User: My target is annotated as a CopG family transcriptional regulator from Gammaproteobacteria. Where does my nanobody sit on it?

Target: MRISKTFLAISLLVANMAVSAESKPIDIVVHRSPTCTCCGKWLEHLKENNFNVEDIVTNDVQSIKDKYGVTREMASCHTAIVDGYVVEGHVPANDIKTLLKAKPKVVGIAVPGMVNGSPGMEMGETKDPYKVMSFDRENHAKVFNSYEGTQ

Starting nanobody: QVQLVETGGGLVQAGGSLRLSCAASGNISYILSMGWYRQAPGKQRELVAAIFSKGFIIYADSVQGRFTISRDNAKNAVYLQMNSLTPEDTAVYFCNALIDSPSNPFYGRHYWGQGTQVTVSS

Backbone model:
Amino acid sequence: MRISKTFLAISLLVANMAVSAESKPIDIVVHRSPTCTCCGKWLEHLKENNFNVEDIVTNDVQSIKDKYGVTREMASCHTAIVDGYVVEGHVPANDIKTLLKAKPKVVGIAVPGMVNGSPGMEMGETKDPYKVMSFDRENHAKVFNSYEGTQ
Amino acid sequence: QVQLVETGGGLVQAGGSLRLSCAASGNISYILSMGWYRQAPGKQRELVAAIFSKGFIIYADSVQGRFTISRDNAKNAVYLQMNSLTPEDTAVYFCNALIDSPSNPFYGRHYWGQGTQVTVSS
Repeated sequence: MRISKTFLAISLLVANMAVSAESKPIDIVVHRSPTCTCCGKWLEHLKENNFNVEDIVTNDVQSIKDKYGVTREMASCHTAIVDGYVVEGHVPANDIKTLLKAKPKVVGIAVPGMVNGSPGMEMGETKDPYKVMSFDRENHAKVFNSYEGTQ
Repeated sequence: QVQLVETGGGLVQAGGSLRLSCAASGNISYILSMGWYRQAPGKQRELVAAIFSKGFIIYADSVQGRFTISRDNAKNAVYLQMNSLTPEDTAVYFCNALIDSPSNPFYGRHYWGQGTQVTVSS
């Protein structure tokens, strides 16, 4: 009689651990121009990775970049804000999650320009290498993560 | 059209030095950054060093203290001085540039060179 109760408790504990793998979606606000066609695929990448996306279409994305301290060197097609951090361009969702866990003293992270093979920019069979850069309010940048290309 | 041309690759013995050059040509408006990537045999392309328009520089950990990136804005050129070379530095070295686009005021475009071979013999 003691053994059967112990087995039932173990089974319920394992099932509960598996169910609790996902947390609440991460809220993110994305500012993009009406002509940014590649941004839509990046928004879908975020939604597939447990983000709740507020999509703000504006003709003045540059004023948002200026407000949040995005330099020309870090700039990309869209600017997002999450938990007080800037996420500039086609940043992989896992890097955003890493940023939010680590909470470093930076302005945010960026993929400068437009990079074939970054999330939402998968054009054909080849991918260019790229870096996710962190940057601060003193305009210093570091490599936050690296992605290899295919060729 | 913008083209990047790398020069200065070659064969060198371990402990030796090489200087790579890359010049951008064509309709160049403003260079936001230039840098070097490398691809070793059987590996994927990785960042080596980059220099930004405002002078900020980054290096890969593996080359810190041995390699020096510099630029000549008048020539639209970037250089990589490679010292204390080891066989692990053997790779094709590629120039990359992020260059401002007059038709897109929000971000620049990436350009790539064809690459130059560096071989370090033991």

Advisor: It is modelled across a patch of helices, strands and loops. All structures and outcomes here are computed rather than measured, so experiments might disagree. Numbering runs sequentially along each chain, not by an antibody scheme.

User: True or false: the nanobody's Gly108Ala variant binds less tightly than the starting design, our first reference.

Advisor: True, it is predicted to bind far less tightly. Gly108 in CDR3 grazes target Gly113 and Met114, and with alanine no reliable binding arrangement emerges. There may be no room for a side chain, or the loop may need glycine's flexibility.

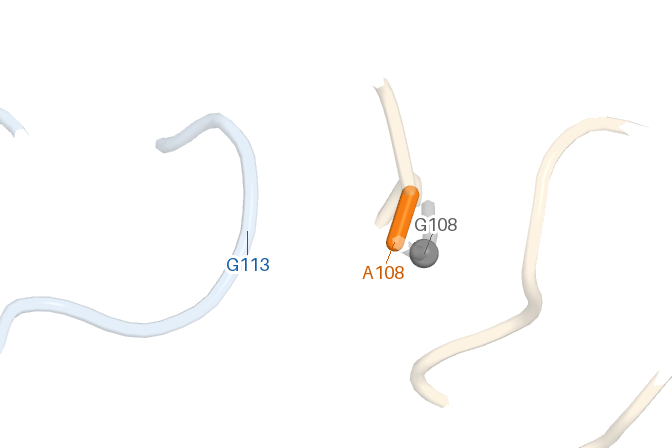
Gly108Ala beside target Gly113, with the old residue gray, the new orange and the target blue. Here and below, any dashes link polar atoms that lie close in one sampled model; a bond that most other predictions lack is treated as absent in the text.

User: How does predicted affinity change with Phe56Arg?

Advisor: It falls sharply. Phe56 in CDR2 rests against target His140 and Ala141, while the arginine variant cannot be placed with confidence. A flexible, charged chain probably substitutes poorly for the flat ring.

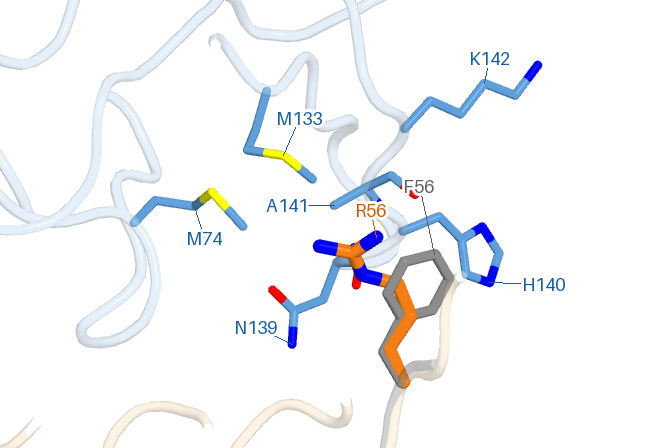
Phe56Arg, overlaid on the reference pose, near target Asn139, His140 and Ala141.

User: Rank Ser53Asp/Lys54His/His110Gln against the reference.

Advisor: The reference is predicted to bind much more strongly. Its Ser53 hydrogen-bonds to target Glu73, its Lys54 lies against that glutamate, and its His110 bonds to the backbone of target Pro112. The variant's placement is uncertain. Aspartate might repel Glu73, but no single replacement can be blamed.

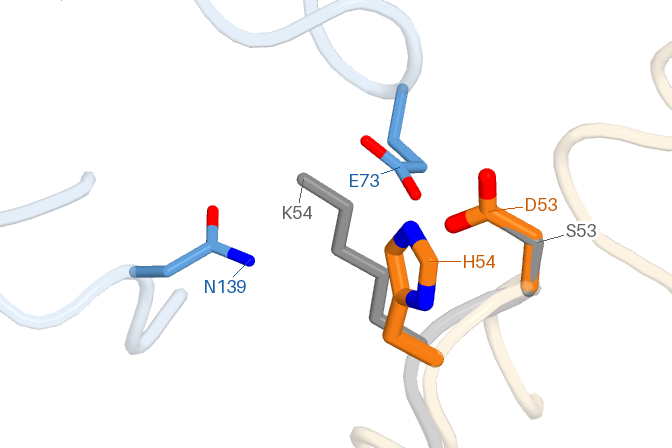
Ser53Asp and Lys54His, overlaid on the reference pose, near target Glu73 and Asn139.

User: Does Ile58Met raise, lower or preserve binding?

Advisor: It lowers predicted binding. Ile58 in CDR2 meets target Met133, and the variant has no dependable pose. Both side chains are hydrophobic, so isoleucine's branched shape may matter.

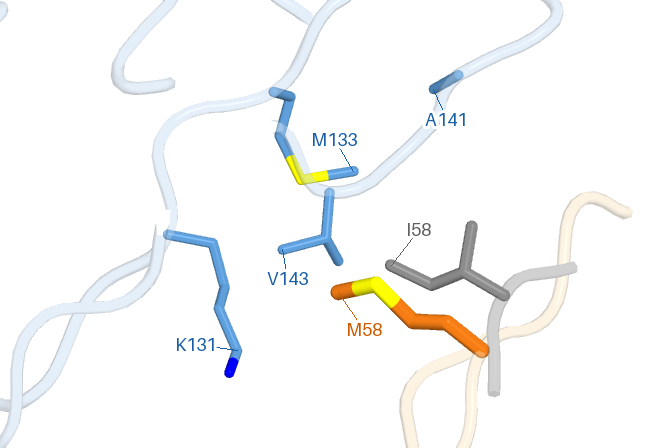
Ile58Met near target Met133, Ala141 and Val143.

User: Should Phe56Trp go into affinity maturation?

Advisor: Yes; it boosts predicted binding and becomes the reference. Phenylalanine touches target His140 and Ala141, whereas tryptophan lies against Asn139 and His140 and hydrogen-bonds to the Asn139 backbone. Keeping an aromatic face while adding a hydrogen-bond donor plausibly suits this loop.

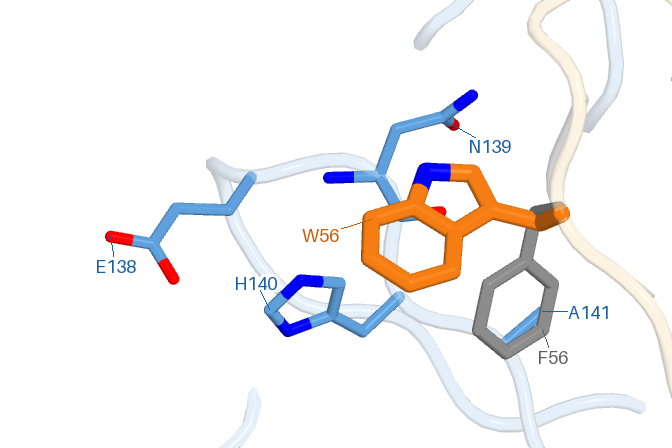
Phe56Trp near target Asn139, His140 and Ala141.

User: Should I expect Phe106Met to boost binding?

Advisor: Yes, a boost is predicted, and this replacement joins the reference. Phe106 in CDR3 contacts Val61, Gln62 and Lys65 on a target helix, while methionine keeps only Lys65. The contacts don't explain the gain, though a flexible chain might fit more easily.

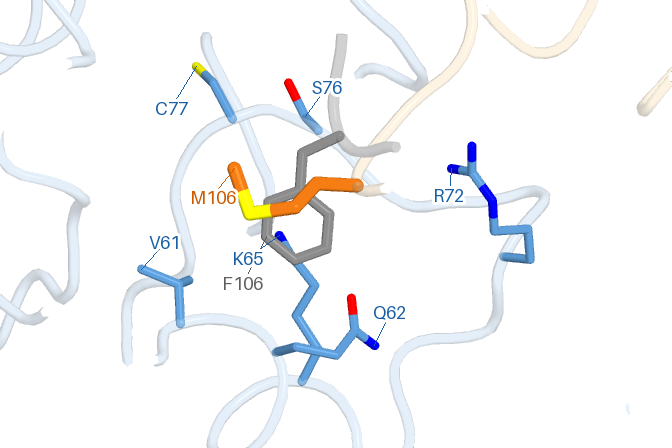
Phe106Met near target Val61, Gln62 and Lys65.

User: True or false: Pro102Asp binds less tightly than the reference.

Advisor: False; predicted binding is roughly equal, so the reference stays. Neither residue at this CDR3 position touches the target consistently, which may explain the tolerance. Elsewhere, binder Tyr37 gains packing against target Lys131, while binder Phe52 and Met106 lose target Met133 and Lys65, respectively.

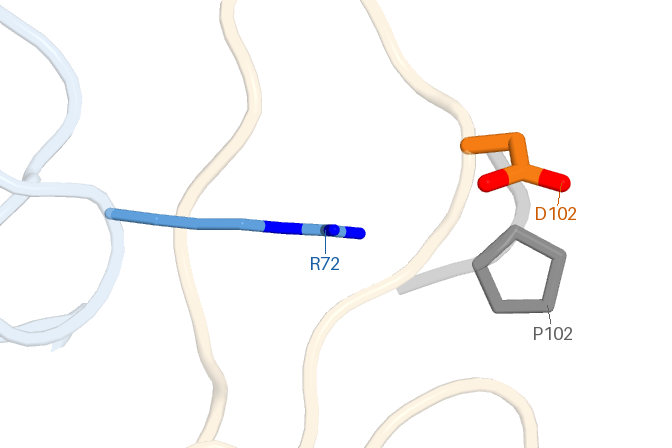
Pro102Asp near target Arg72, with the reference overlaid on the variant's pose.

User: Describe the change in affinity from Leu32Glu/Trp56Asn/Met106Trp.

Advisor: Predicted affinity falls steeply. In the reference, Leu32 of CDR1 leans on target Arg72, Trp56 on target Asn139 and Ala141, and Met106 on target Lys65. The variant finds no convincing pose. Making two packing residues polar or enlarging the third could each contribute.

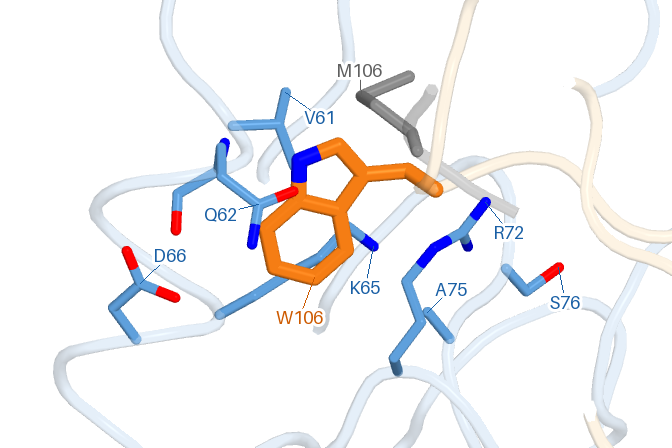
Met106Trp, overlaid on the reference pose, near target Val61, Gln62 and Lys65.

User: Which binds more strongly, Leu32His/Ile58Val/Leu98Ala or the reference?

Advisor: The reference, by a wide predicted margin. Its Leu32 contacts target Arg72, its Ile58 now only brushes target Met133, Ala141 and Val143, and its Leu98 skims target Glu73, Pro112 and Gly113. The variant's contacts are unresolved. Lost hydrophobic bulk is a possible shared cause.

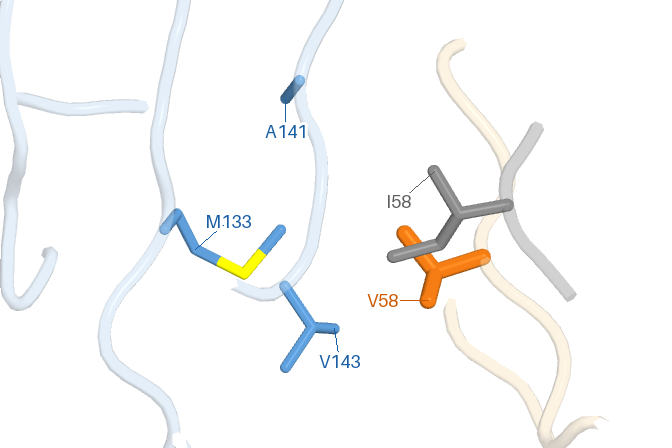
Ile58Val near target Met133, Ala141 and Val143.

User: Indicate whether Trp56Leu/Tyr107His/Gly108Glu raises, lowers or preserves binding.

Advisor: It greatly lowers predicted binding, leaving no trustworthy pose. The binder gives up the ring against target Asn139 and Ala141, along with Tyr107, which nestles among target Ala75, Ser76, Cys77, Gly113 and Met114. It also puts a charge where even alanine fares badly. These effects cannot be separated.

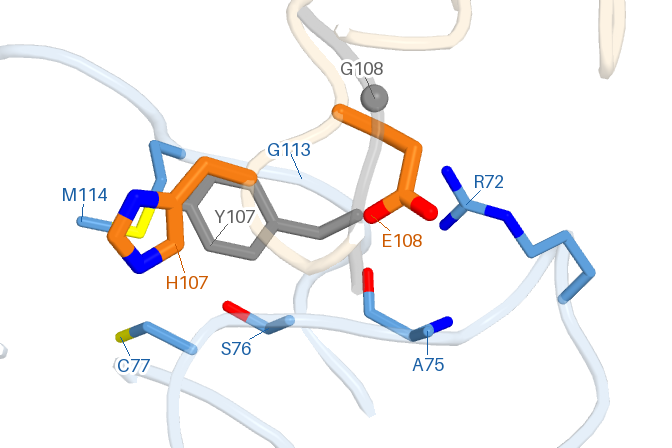
Tyr107His and Gly108Glu, overlaid on the reference pose, near target Ser76, Cys77, Gly113 and Met114.

User: Should Tyr107Arg go into affinity maturation?

Advisor: No; it is predicted to undermine binding. Of tyrosine's target partners, arginine retains only Met114, suggesting that this uncharged niche prefers a ring. Other contacts shift too: binder Tyr30 reaches target Arg72, binder Phe52 leaves target Met133, and framework contacts rearrange around target Lys131.

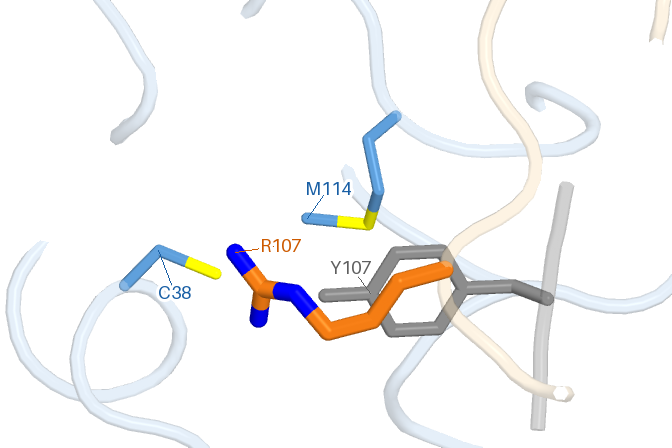
Tyr107Arg near target Cys38 and Met114, with the reference overlaid on the variant's pose.

User: Should I expect a boost from Leu98Lys?

Advisor: No, expect a large decline. Leu98 in CDR3 only lightly touches target Glu73, Pro112 and Gly113, yet the lysine variant has no settled placement. Despite the nearby glutamate, a charge may be costly to bury here, or leucine may support the binder's loop.

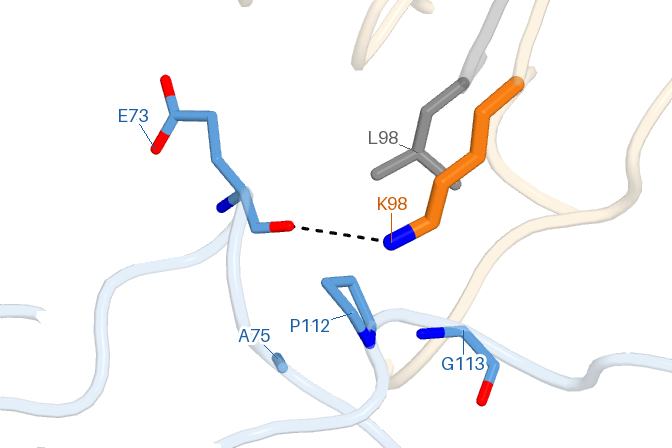
Leu98Lys near target Glu73, Pro112 and Gly113.

User: True or false: Phe52Tyr/Lys54Arg/Ser101Asp binds less tightly than the reference.

Advisor: False; it is predicted to bind more tightly and becomes the reference. Binder Lys54 hardly reaches target Glu73, whereas arginine forms a salt bridge with it and touches target Thr71. At binder position 52, tyrosine keeps target Glu73 and Met133 but gives up Met74 and Ala141. Position 101 makes no lasting contact either way. Binder Trp56 also gains target Met74 and a hydrogen bond to Asn139. The salt bridge is an attractive explanation, but no variant isolates it.

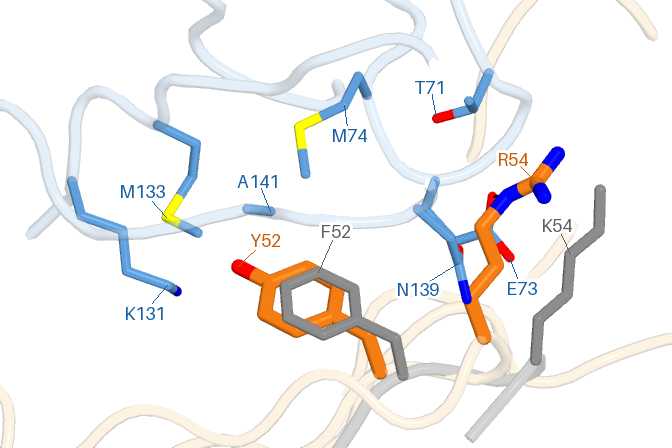
Phe52Tyr and Lys54Arg near target Thr71, Glu73, Met74 and Met133.

User: What happens to predicted affinity with Leu32Gln?

Advisor: It drops a long way. Leucine lies against target Arg72 and Glu73; glutamine keeps only Arg72, and binder Tyr52 loses target Met133. Charged side chains have nonpolar stems, which leucine probably covers better.

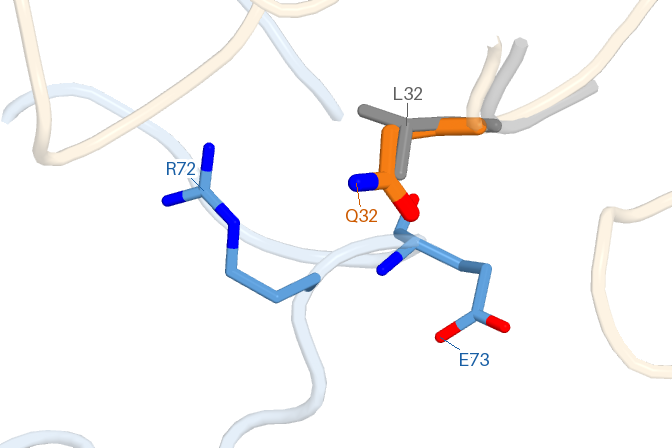
Leu32Gln near target Arg72 and Glu73.

User: Rank Trp56Met/Ile58Trp/Pro105Tyr against the reference.

Advisor: The reference is predicted to be far stronger. Binder Met56 keeps only target Ala141, losing tryptophan's broad packing and hydrogen bonds to Asn139. Position 58 trades target Met133 and Lys142 for Val143, while position 105 just grazes target Gln62 either way. Binder Tyr37 also loses its hydrogen bond to target Lys131, and binder Arg54 leaves target Thr71. Blame cannot be assigned to one replacement.

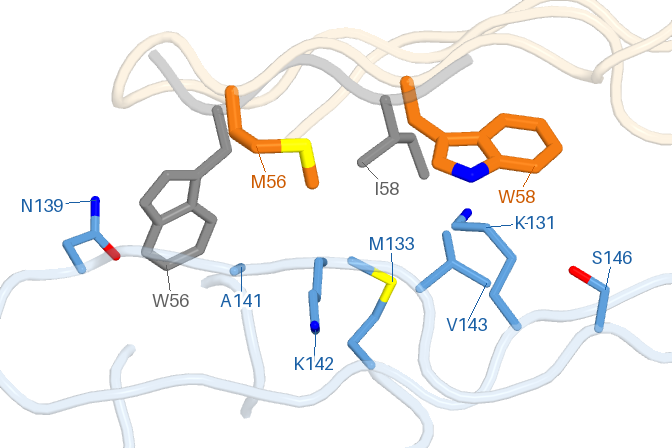
Trp56Met and Ile58Trp near target Met133, Asn139, Ala141 and Val143.

User: Which design is best overall?

Advisor: The one carrying Phe52Tyr/Lys54Arg/Phe56Trp/Ser101Asp/Phe106Met. It is predicted to bind far better than the start, with moderate confidence in its interface.

Final nanobody: QVQLVETGGGLVQAGGSLRLSCAASGNISYILSMGWYRQAPGKQRELVAAIYSRGWIIYADSVQGRFTISRDNAKNAVYLQMNSLTPEDTAVYFCNALIDDPSNPMYGRHYWGQGTQVTVSS

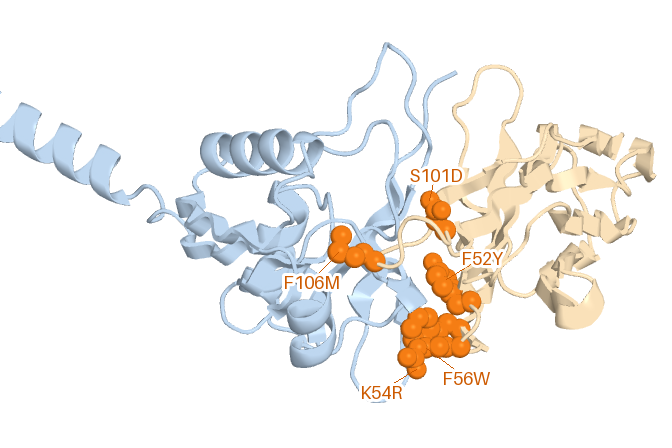
The final complex, with the target pale blue, the binder pale orange and the replaced side chains as orange spheres.

User: What does this target want from a binder?

Advisor: In CDR2, the predictions favor tryptophan at 56, packing and hydrogen-bonding around target Asn139, and isoleucine at 58 against target Met133. Binder Tyr52, Ser53 and Arg54 offer target Glu73 a ring, a hydrogen bond and a positive charge, though none is tested alone.

Elsewhere on the binder, they favor leucines at 32 and 98, methionine over phenylalanine at 106, tyrosine at 107 and glycine at 108. Untested contacts also persist: binder Asp100 pairs with target Arg72, and framework Tyr37, Arg45 and Trp112 surround target Pro129.

The predictions argue against arginine at 56 or 107, polar or charged substitutes for the two leucines, methionine at 58, and added bulk at 108.